# Editing a nanobody against a DUF4258 protein

The target is a DUF4258 domain-containing protein from Actinomycetota, possibly just one domain of it. Its site combines strands, loops and a short helix.

Target sequence: MDDKRLSGYPDGGVVIAESARKHGVSDEDMVHAARHAIAEVGQGDRVLLIGAGLDGSLLEVVVLDPDTDPVIIHAMALRPKFYAYLPWGR

Starting nanobody: EVQLVESGGGLVQPGGSLRLSCTASGMDDSPDVMGWYRQAPGNQRELAATISSNGRPNYADSVKGRFTISRDKNTVYLQMNSLKPEDTAVYYCHLFIIDEDGSPDPYWGQGTQVTVSS

A model of the two together, with the target as the first chain:
């Protein structure tokens, strides 16, 4: 029933580490991308989320401890090396 | 420089088995996720199986029950049983490292051909 990942959180309430800001992605863009992720990779205490920022461009976002106290630790424009993770179907 | 070396592919009849292996080297840290993706001619690369550093596997629905992934540190194995012609593809070893700054880095092998044909 409940999903404790960022997709289930209201706006505001996700922690953002300073490491996540080093590539110039705004807090709003990284949170939006994480909440509306179209791909999810990685297990254990970290997950890569791929989603769009507010302008629709794709971002890669890494979240530490996604099931407990999630912290965004990395965010930047999606690099081509991650295109293989994008969902297929339509 | 990270390098991935795959082996174990080949030609096999339907219902047969193959075992793939991949050894990763050149990393400072153990990878968080290792596994295989596969790509048939004319198709996009798709997940087959992954395994995390704590041993938790993940499988595509199309291979569940037939493939088994396992891992010993920087070496990953894929046991492929009950092979079907649909499994014919190039299988790419894959690993995923998140560095101490949180930056993710995926790496891909050169690929090994698996052909399932009568």
């Amino acid at each position: 029933m409940d999903d404790k990942r960022l997709s289930g959180y209201p706006d505001g309430g996700v922690v953002i580490a300073e490491s996540a800001r080093k590539h110039g992605v705004s807090d709003e863009d990284m949170v939006h991308a994480a909440r509306h992720a179209i791909a999810e990779v990685g297990q254990g205490d970290r997950v890569l989320l791929i989603g769009a920022g507010l302008d629709g461009s794709l971002l890669e976002v890494v979240v530490l401890d996604p099931d407990t106290d999630p912290v965004i630790i990395h965010a930047m424009a999606l690099r081509p090396k991650f295109y293989a993770y994008l969902p297929w179907g339509r | 420089e990270v390098q991935l070396v795959e082996s174990g592919g080949g030609l096999v009849q339907p219902g047969g088995s193959l075992r793939l292996s991949c050894t990763a080297s050149g990393m400072d840290d153990s990878p968080d996720v290792m596994g295989w993706y596969r790509q048939a001619p004319g198709n996009q690369r798709e997940l087959a199986a992954t395994i995390s550093s704590n041993g938790r596997p993940n499988y595509a629905d199309s291979v569940k029950g037939r493939f088994t992934i396992s891992r010993d540190k920087n070496t990953v194995y894929l046991q492929m049983n009950s092979l079907k012609p649909e499994d014919t593809a190039v299988y790419y070893c894959h690993l995923f490292i998140i560095d101490e700054d949180g930056s993710p880095d995926p790496y891909w092998g050169q690929g090994t051909q698996v052909t399932v044909s009568s």

Numbering is sequential along each chain, without an antibody scheme. All structures and binding effects here, however plausible, are computed rather than measured.

Initially, the binder's CDR3 loop lays F96, I98, P104 and P106 against the target, while its D101 and D105 form salt bridges. Binder framework residues Y37 and W108 pack against target Y85 and A84, respectively. Each mutant is made from the template, the best design so far, and compared with it.

## 1. S103→F

What happens to binding with S103→F?

Prediction: It gets weaker. The CDR3 serine only grazes target H74 and R79, and with phenylalanine the complex cannot be modelled confidently. A greasy ring may suit this polar, basic spot poorly.

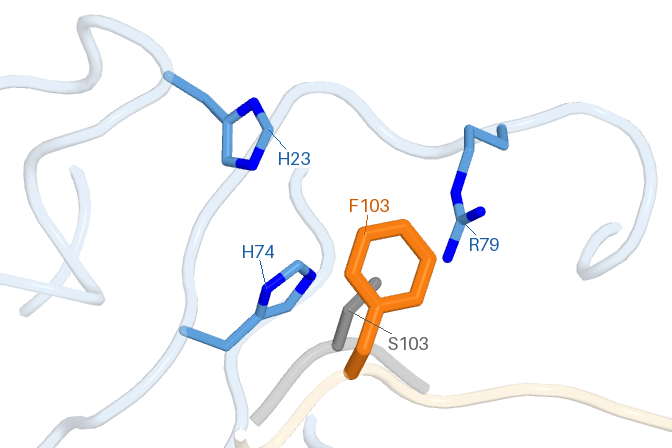
S103→F beside target H23, H74 and R79, with the old side chain gray, the new one orange and target residues blue. Here and below, any dashes link polar atoms that lie close in one sampled model; a bond that most other predictions lack is treated as absent in the text.

## 2. H94→Y

Would the H94→Y mutant bind less well than the template?

Prediction: Yes, less well. At the base of CDR3, histidine packs against and hydrogen-bonds to target Y85. Tyrosine yields no reliable pose, perhaps because its hydroxyl reaches too far to recreate that bond.

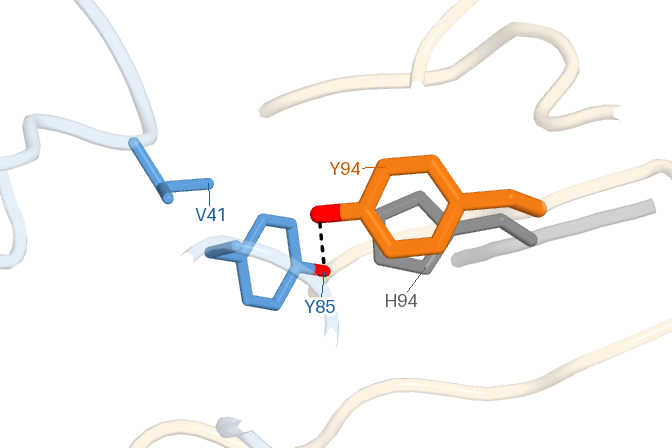
H94→Y beside target V41 and Y85.

## 3. D101→S/G102→S/S103→P

Can D101→S/G102→S/S103→P be regarded as beneficial for engaging the target?

Prediction: No, it is detrimental, and the binder's placement becomes uncertain. The edits remove the charge that pairs with target K22 and probably stiffen a turn that brushes target H74. Either could matter.

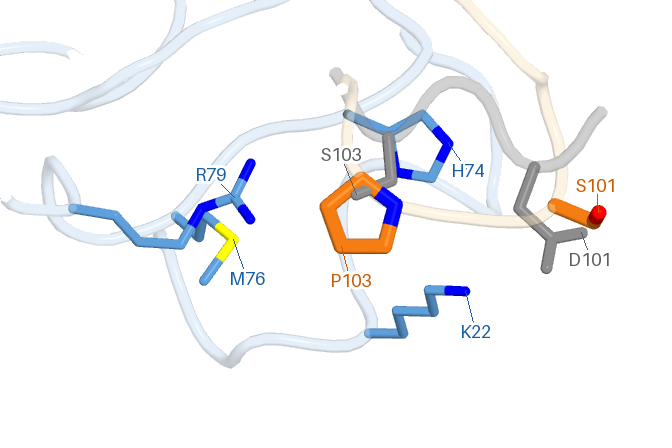
S103→P and D101→S beside target K22, H74, M76 and R79.

## 4. V33→N/I98→Q/P104→Q

How does binding respond to V33→N/I98→Q/P104→Q?

Prediction: It weakens, with no dependable pose. In the template, CDR1's V33 skims target G42 and Q43, I98 rests on target R46, and P104 nestles against target V62, H74 and F82. Replacing them with amides plausibly sacrifices nonpolar packing.

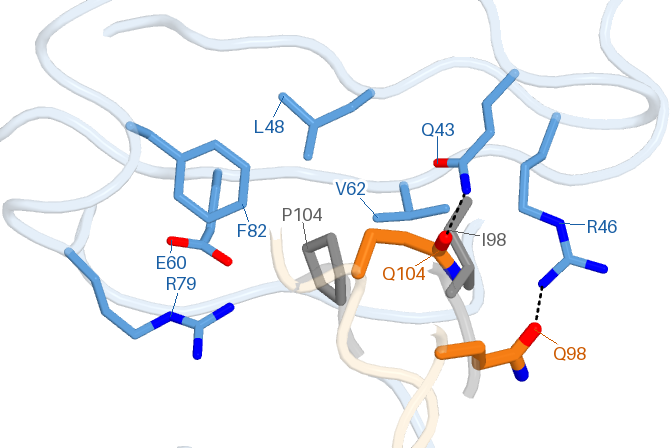
P104→Q and I98→Q beside target R46, L48, V62 and F82.

## 5. F96→M/D101→E/P104→R

Would F96→M/D101→E/P104→R bind less well than the template?

Prediction: Yes, and its position is unresolved. Glutamate keeps the negative charge, but flexible chains replace both the F96 ring, which lies on target L48 and F82, and the rigid proline. No edit can be blamed individually.

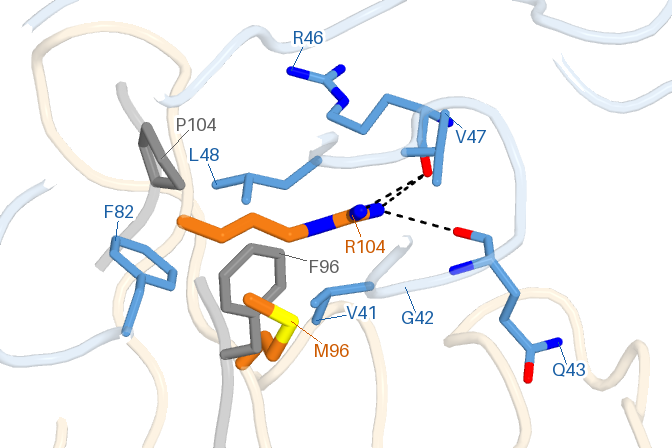
P104→R and F96→M beside target V41, L48 and F82.

## 6. D99→S/S103→K/P104→R

Is D99→S/S103→K/P104→R helpful for engagement?

Prediction: No, it is harmful, and no convincing complex emerges. The aspartate lightly touches target R46, while binder positions 103 and 104 adjoin target R79. Removing an acid and adding two bases here may cause repulsion.

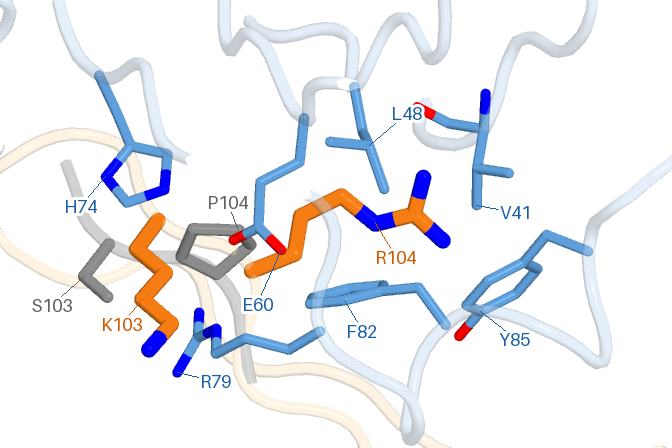
P104→R and S103→K, laid onto the template's pose, beside target H74, R79 and F82.

## 7. S103→L

What if we go with S103→L?

Prediction: Binding weakens and the pose is uncertain. Like phenylalanine, leucine adds bulk without offering a polar partner to target H74 or R79, which the serine just reaches.

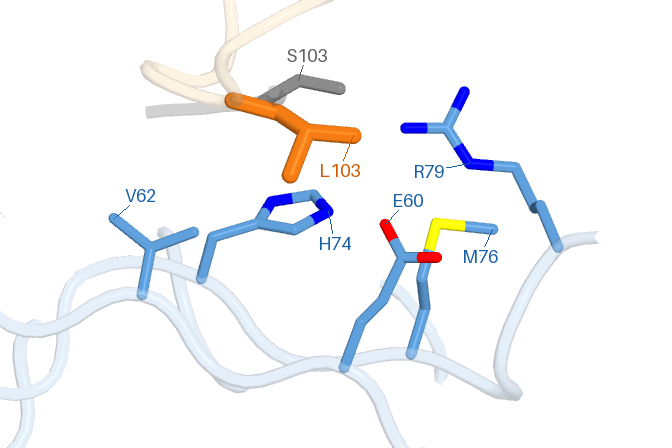
S103→L beside target H74, M76 and R79.

## 8. D101→F/S103→L/P104→R

Would the target bind D101→F/S103→L/P104→R less well than the template?

Prediction: Yes, with no settled arrangement. The mutant includes the leucine that is unfavorable alone, gives up the acid facing target K22 and puts a charge where proline meets target V62 and F82.

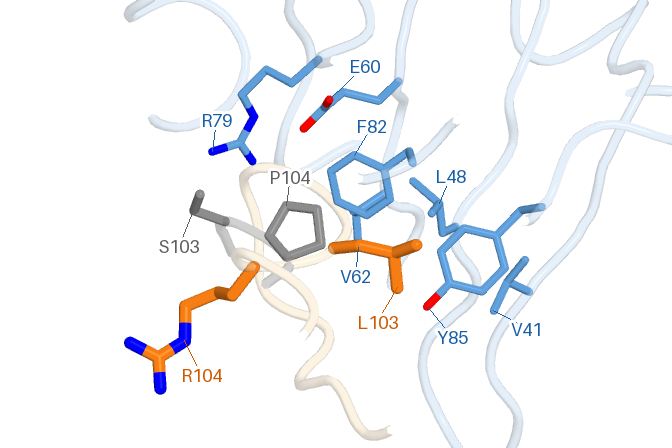
P104→R and S103→L, laid onto the template's pose, beside target L48, V62, R79 and F82.

## 9. I98→W/D101→Y/P104→E

Does engagement benefit from I98→W/D101→Y/P104→E?

Prediction: No, it suffers, and the binder has no clear placement. Tryptophan may crowd target R46, tyrosine cannot form the salt bridge to target K22, and glutamate may be costly to bury in the proline's site.

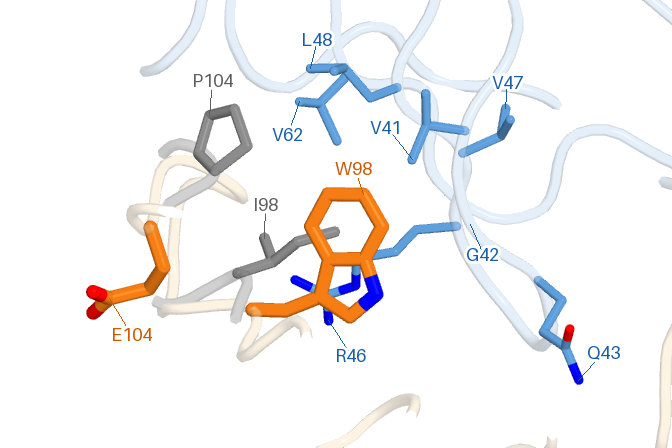
I98→W and P104→E beside target R46, L48 and V62.

## 10. P104→H

What does P104→H do to binding?

Prediction: It weakens it, leaving no trustworthy pose. This edit isolates the proline, which packs on target V62, H74 and F82 and hydrogen-bonds through its backbone to target R79. Its compact shape and backbone constraint probably both matter.

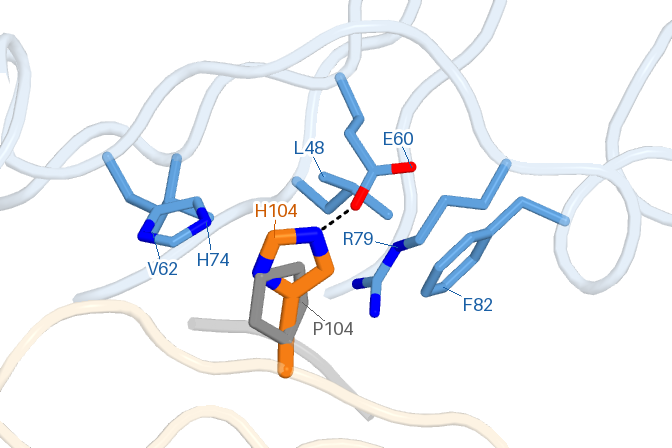
P104→H beside target V62, H74, R79 and F82.

## 11. P104→D/D105→N/P106→R

Would P104→D/D105→N/P106→R be a poorer binder than the template?

Prediction: Yes, and it cannot be placed reliably. Charges replace both prolines, including P106 against target K81, F82 and Y85, while asparagine neutralizes the acid bridging target R79 and K81. Packing and charge pairing may both suffer.

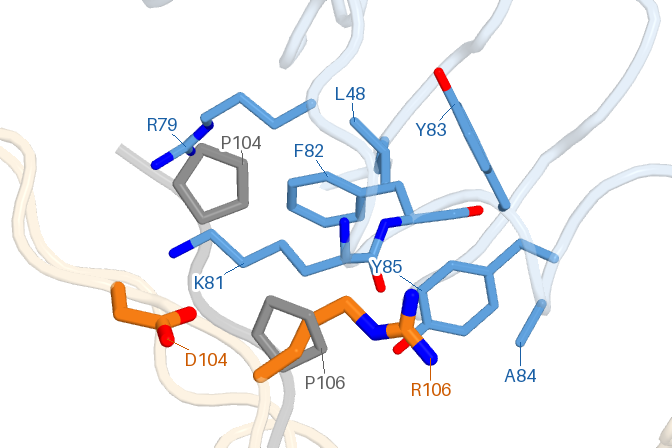
P106→R and P104→D, laid onto the template's pose, beside target R79, K81, F82 and Y85.

## 12. I98→E

Can I98→E be counted as beneficial?

Prediction: No, it is detrimental, with an uncertain pose. Glutamate could in principle pair with target R46, but the isoleucine packs against that residue, suggesting that this spot needs nonpolar contact more than an opposite charge.

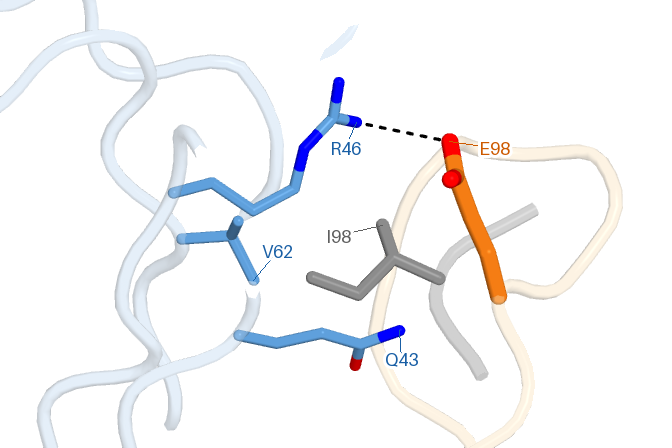
I98→E beside target Q43, R46 and V62.

## 13. D101→W/G102→L/P104→V

What becomes of binding with D101→W/G102→L/P104→V?

Prediction: It gets weaker, and no firm pose results. The acid facing target K22 goes, leucine may crowd the glycine's place beside target V62, I73 and H74, and valine lacks proline's ring. Their effects cannot be separated.

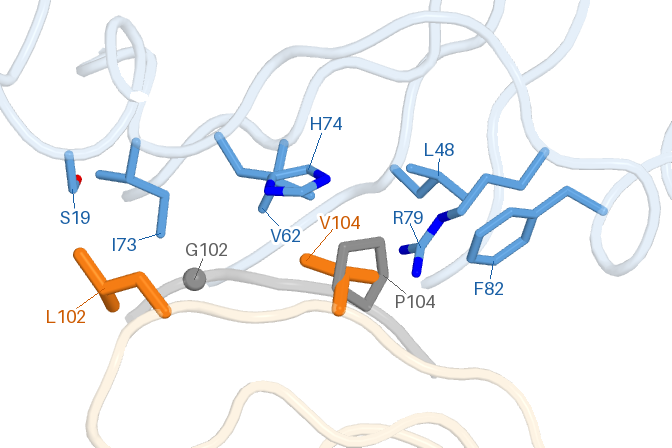
P104→V and G102→L beside target V62, I73, H74 and F82.

## 14. S52→H/I97→S/S103→E

Would S52→H/I97→S/S103→E bind less well than the template?

Prediction: No, far better, and it becomes the new template. Where S103 makes only glancing contact, glutamate forms salt bridges with target R79 and K81. In CDR2, S52 has no steady contact, whereas histidine packs on target Q43. Binder position 97 has no steady contact before or after.

Elsewhere, binder T50 and the backbone of binder R56 gain hydrogen bonds to target Q43, and binder V33 packs on target G42, though binder F96 leaves target F82. Charge pairing and CDR2's new foothold are both plausible causes, but no mutant isolates either.

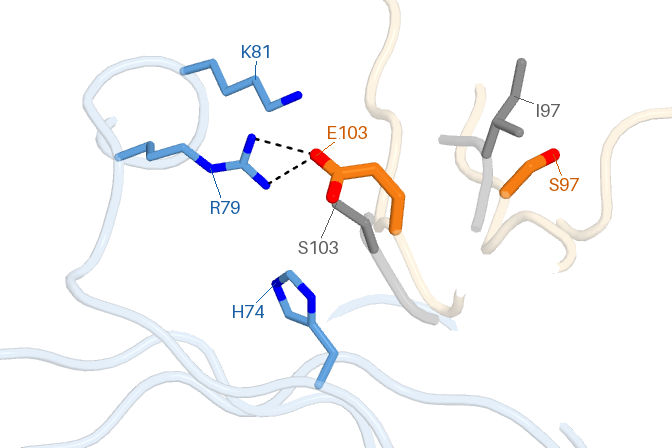
S103→E and I97→S, with target H74, R79 and K81.

## 15. P106→Y

Is P106→Y good for engagement?

Prediction: No, it is highly detrimental, and confidence in the pose is lost. The proline sits against target K81, F82 and Y85, where tyrosine may simply be too large.

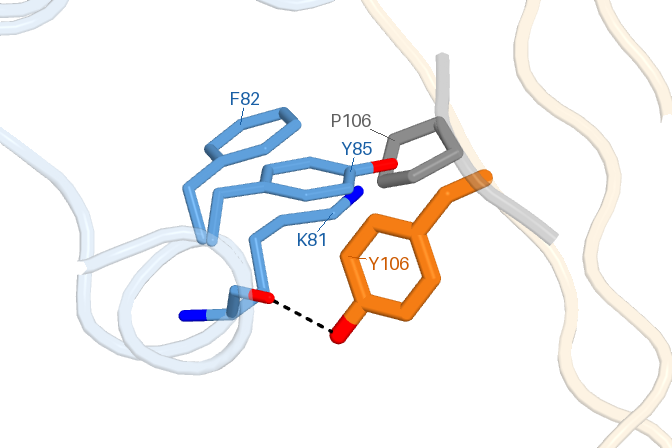
P106→Y beside target K81, F82 and Y85.

## 16. P104→L

What happens if we choose P104→L?

Prediction: Binding gets much weaker, with no credible pose. The template's proline packs on target L48, V62, H74 and F82. Leucine is also nonpolar, so hydrophobicity alone appears insufficient.

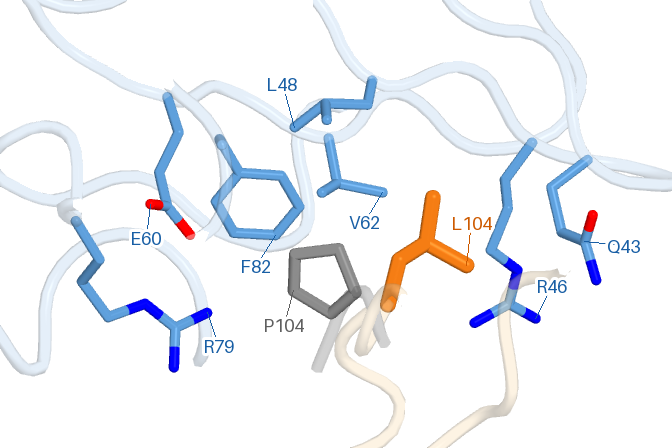
P104→L beside target L48, V62 and F82.

## 17. P104→Y

Would P104→Y bind less well than the template?

Prediction: Yes, far less well, and its placement is unclear. An aromatic ring might seem a match for target H74 and F82, but, like histidine and leucine, tyrosine is bigger than proline and frees the backbone.

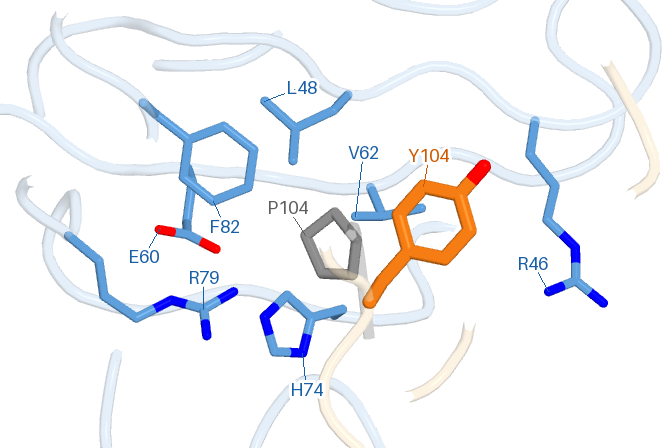
P104→Y beside target L48, V62, H74 and F82.

## 18. P106→V

Can P106→V be regarded as beneficial?

Prediction: Yes, it is beneficial, and it is carried forward. Valine keeps the proline's packing on target K81, F82 and Y85. Binder P104 regains its backbone hydrogen bond to target R79, while binder V33 loses its packing on target G42. A similarly small residue without the ring may let the loop settle better.

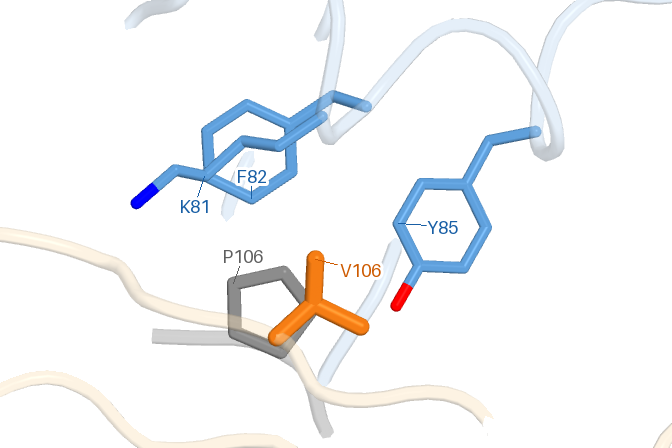
P106→V beside target K81, F82 and Y85.

## What this target wants

The best design carries S52→H/I97→S/S103→E/P106→V. It is predicted to bind far better than the start, with a confidently modelled interface.

Final nanobody: EVQLVESGGGLVQPGGSLRLSCTASGMDDSPDVMGWYRQAPGNQRELAATIHSNGRPNYADSVKGRFTISRDKNTVYLQMNSLKPEDTAVYYCHLFSIDEDGEPDVYWGQGTQVTVSS

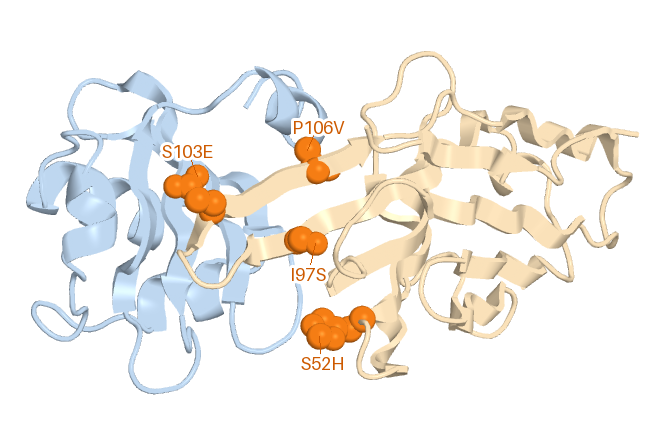
The final complex, with the target pale blue, the binder pale orange and side chains changed from the start as orange spheres.

The predictions favor a compact nonpolar core in the binder's CDR3: proline at 104 against target L48, V62, H74 and F82, valine at 106 against the target's helix, and isoleucine at 98 against target R46, V47 and V62. Binder F96 adds packing on target V41, G42 and L48, though it is never edited alone.

Around that core, they favor polar partners: binder E103 for target R79, binder D105 for target K81, and binder H94 for target Y85. CDR2's T50, H52 and R56 gather around target Q43, while the binder's framework meets target A84, Y85, P87 and W88.

On the binder, the predictions argue against replacing P104, placing tyrosine at 94 or 106, putting an acid at 98, or adding hydrophobic bulk at 103. Extra positive charge near target R79 and K81 also looks unfavorable, although it is only tried alongside other edits.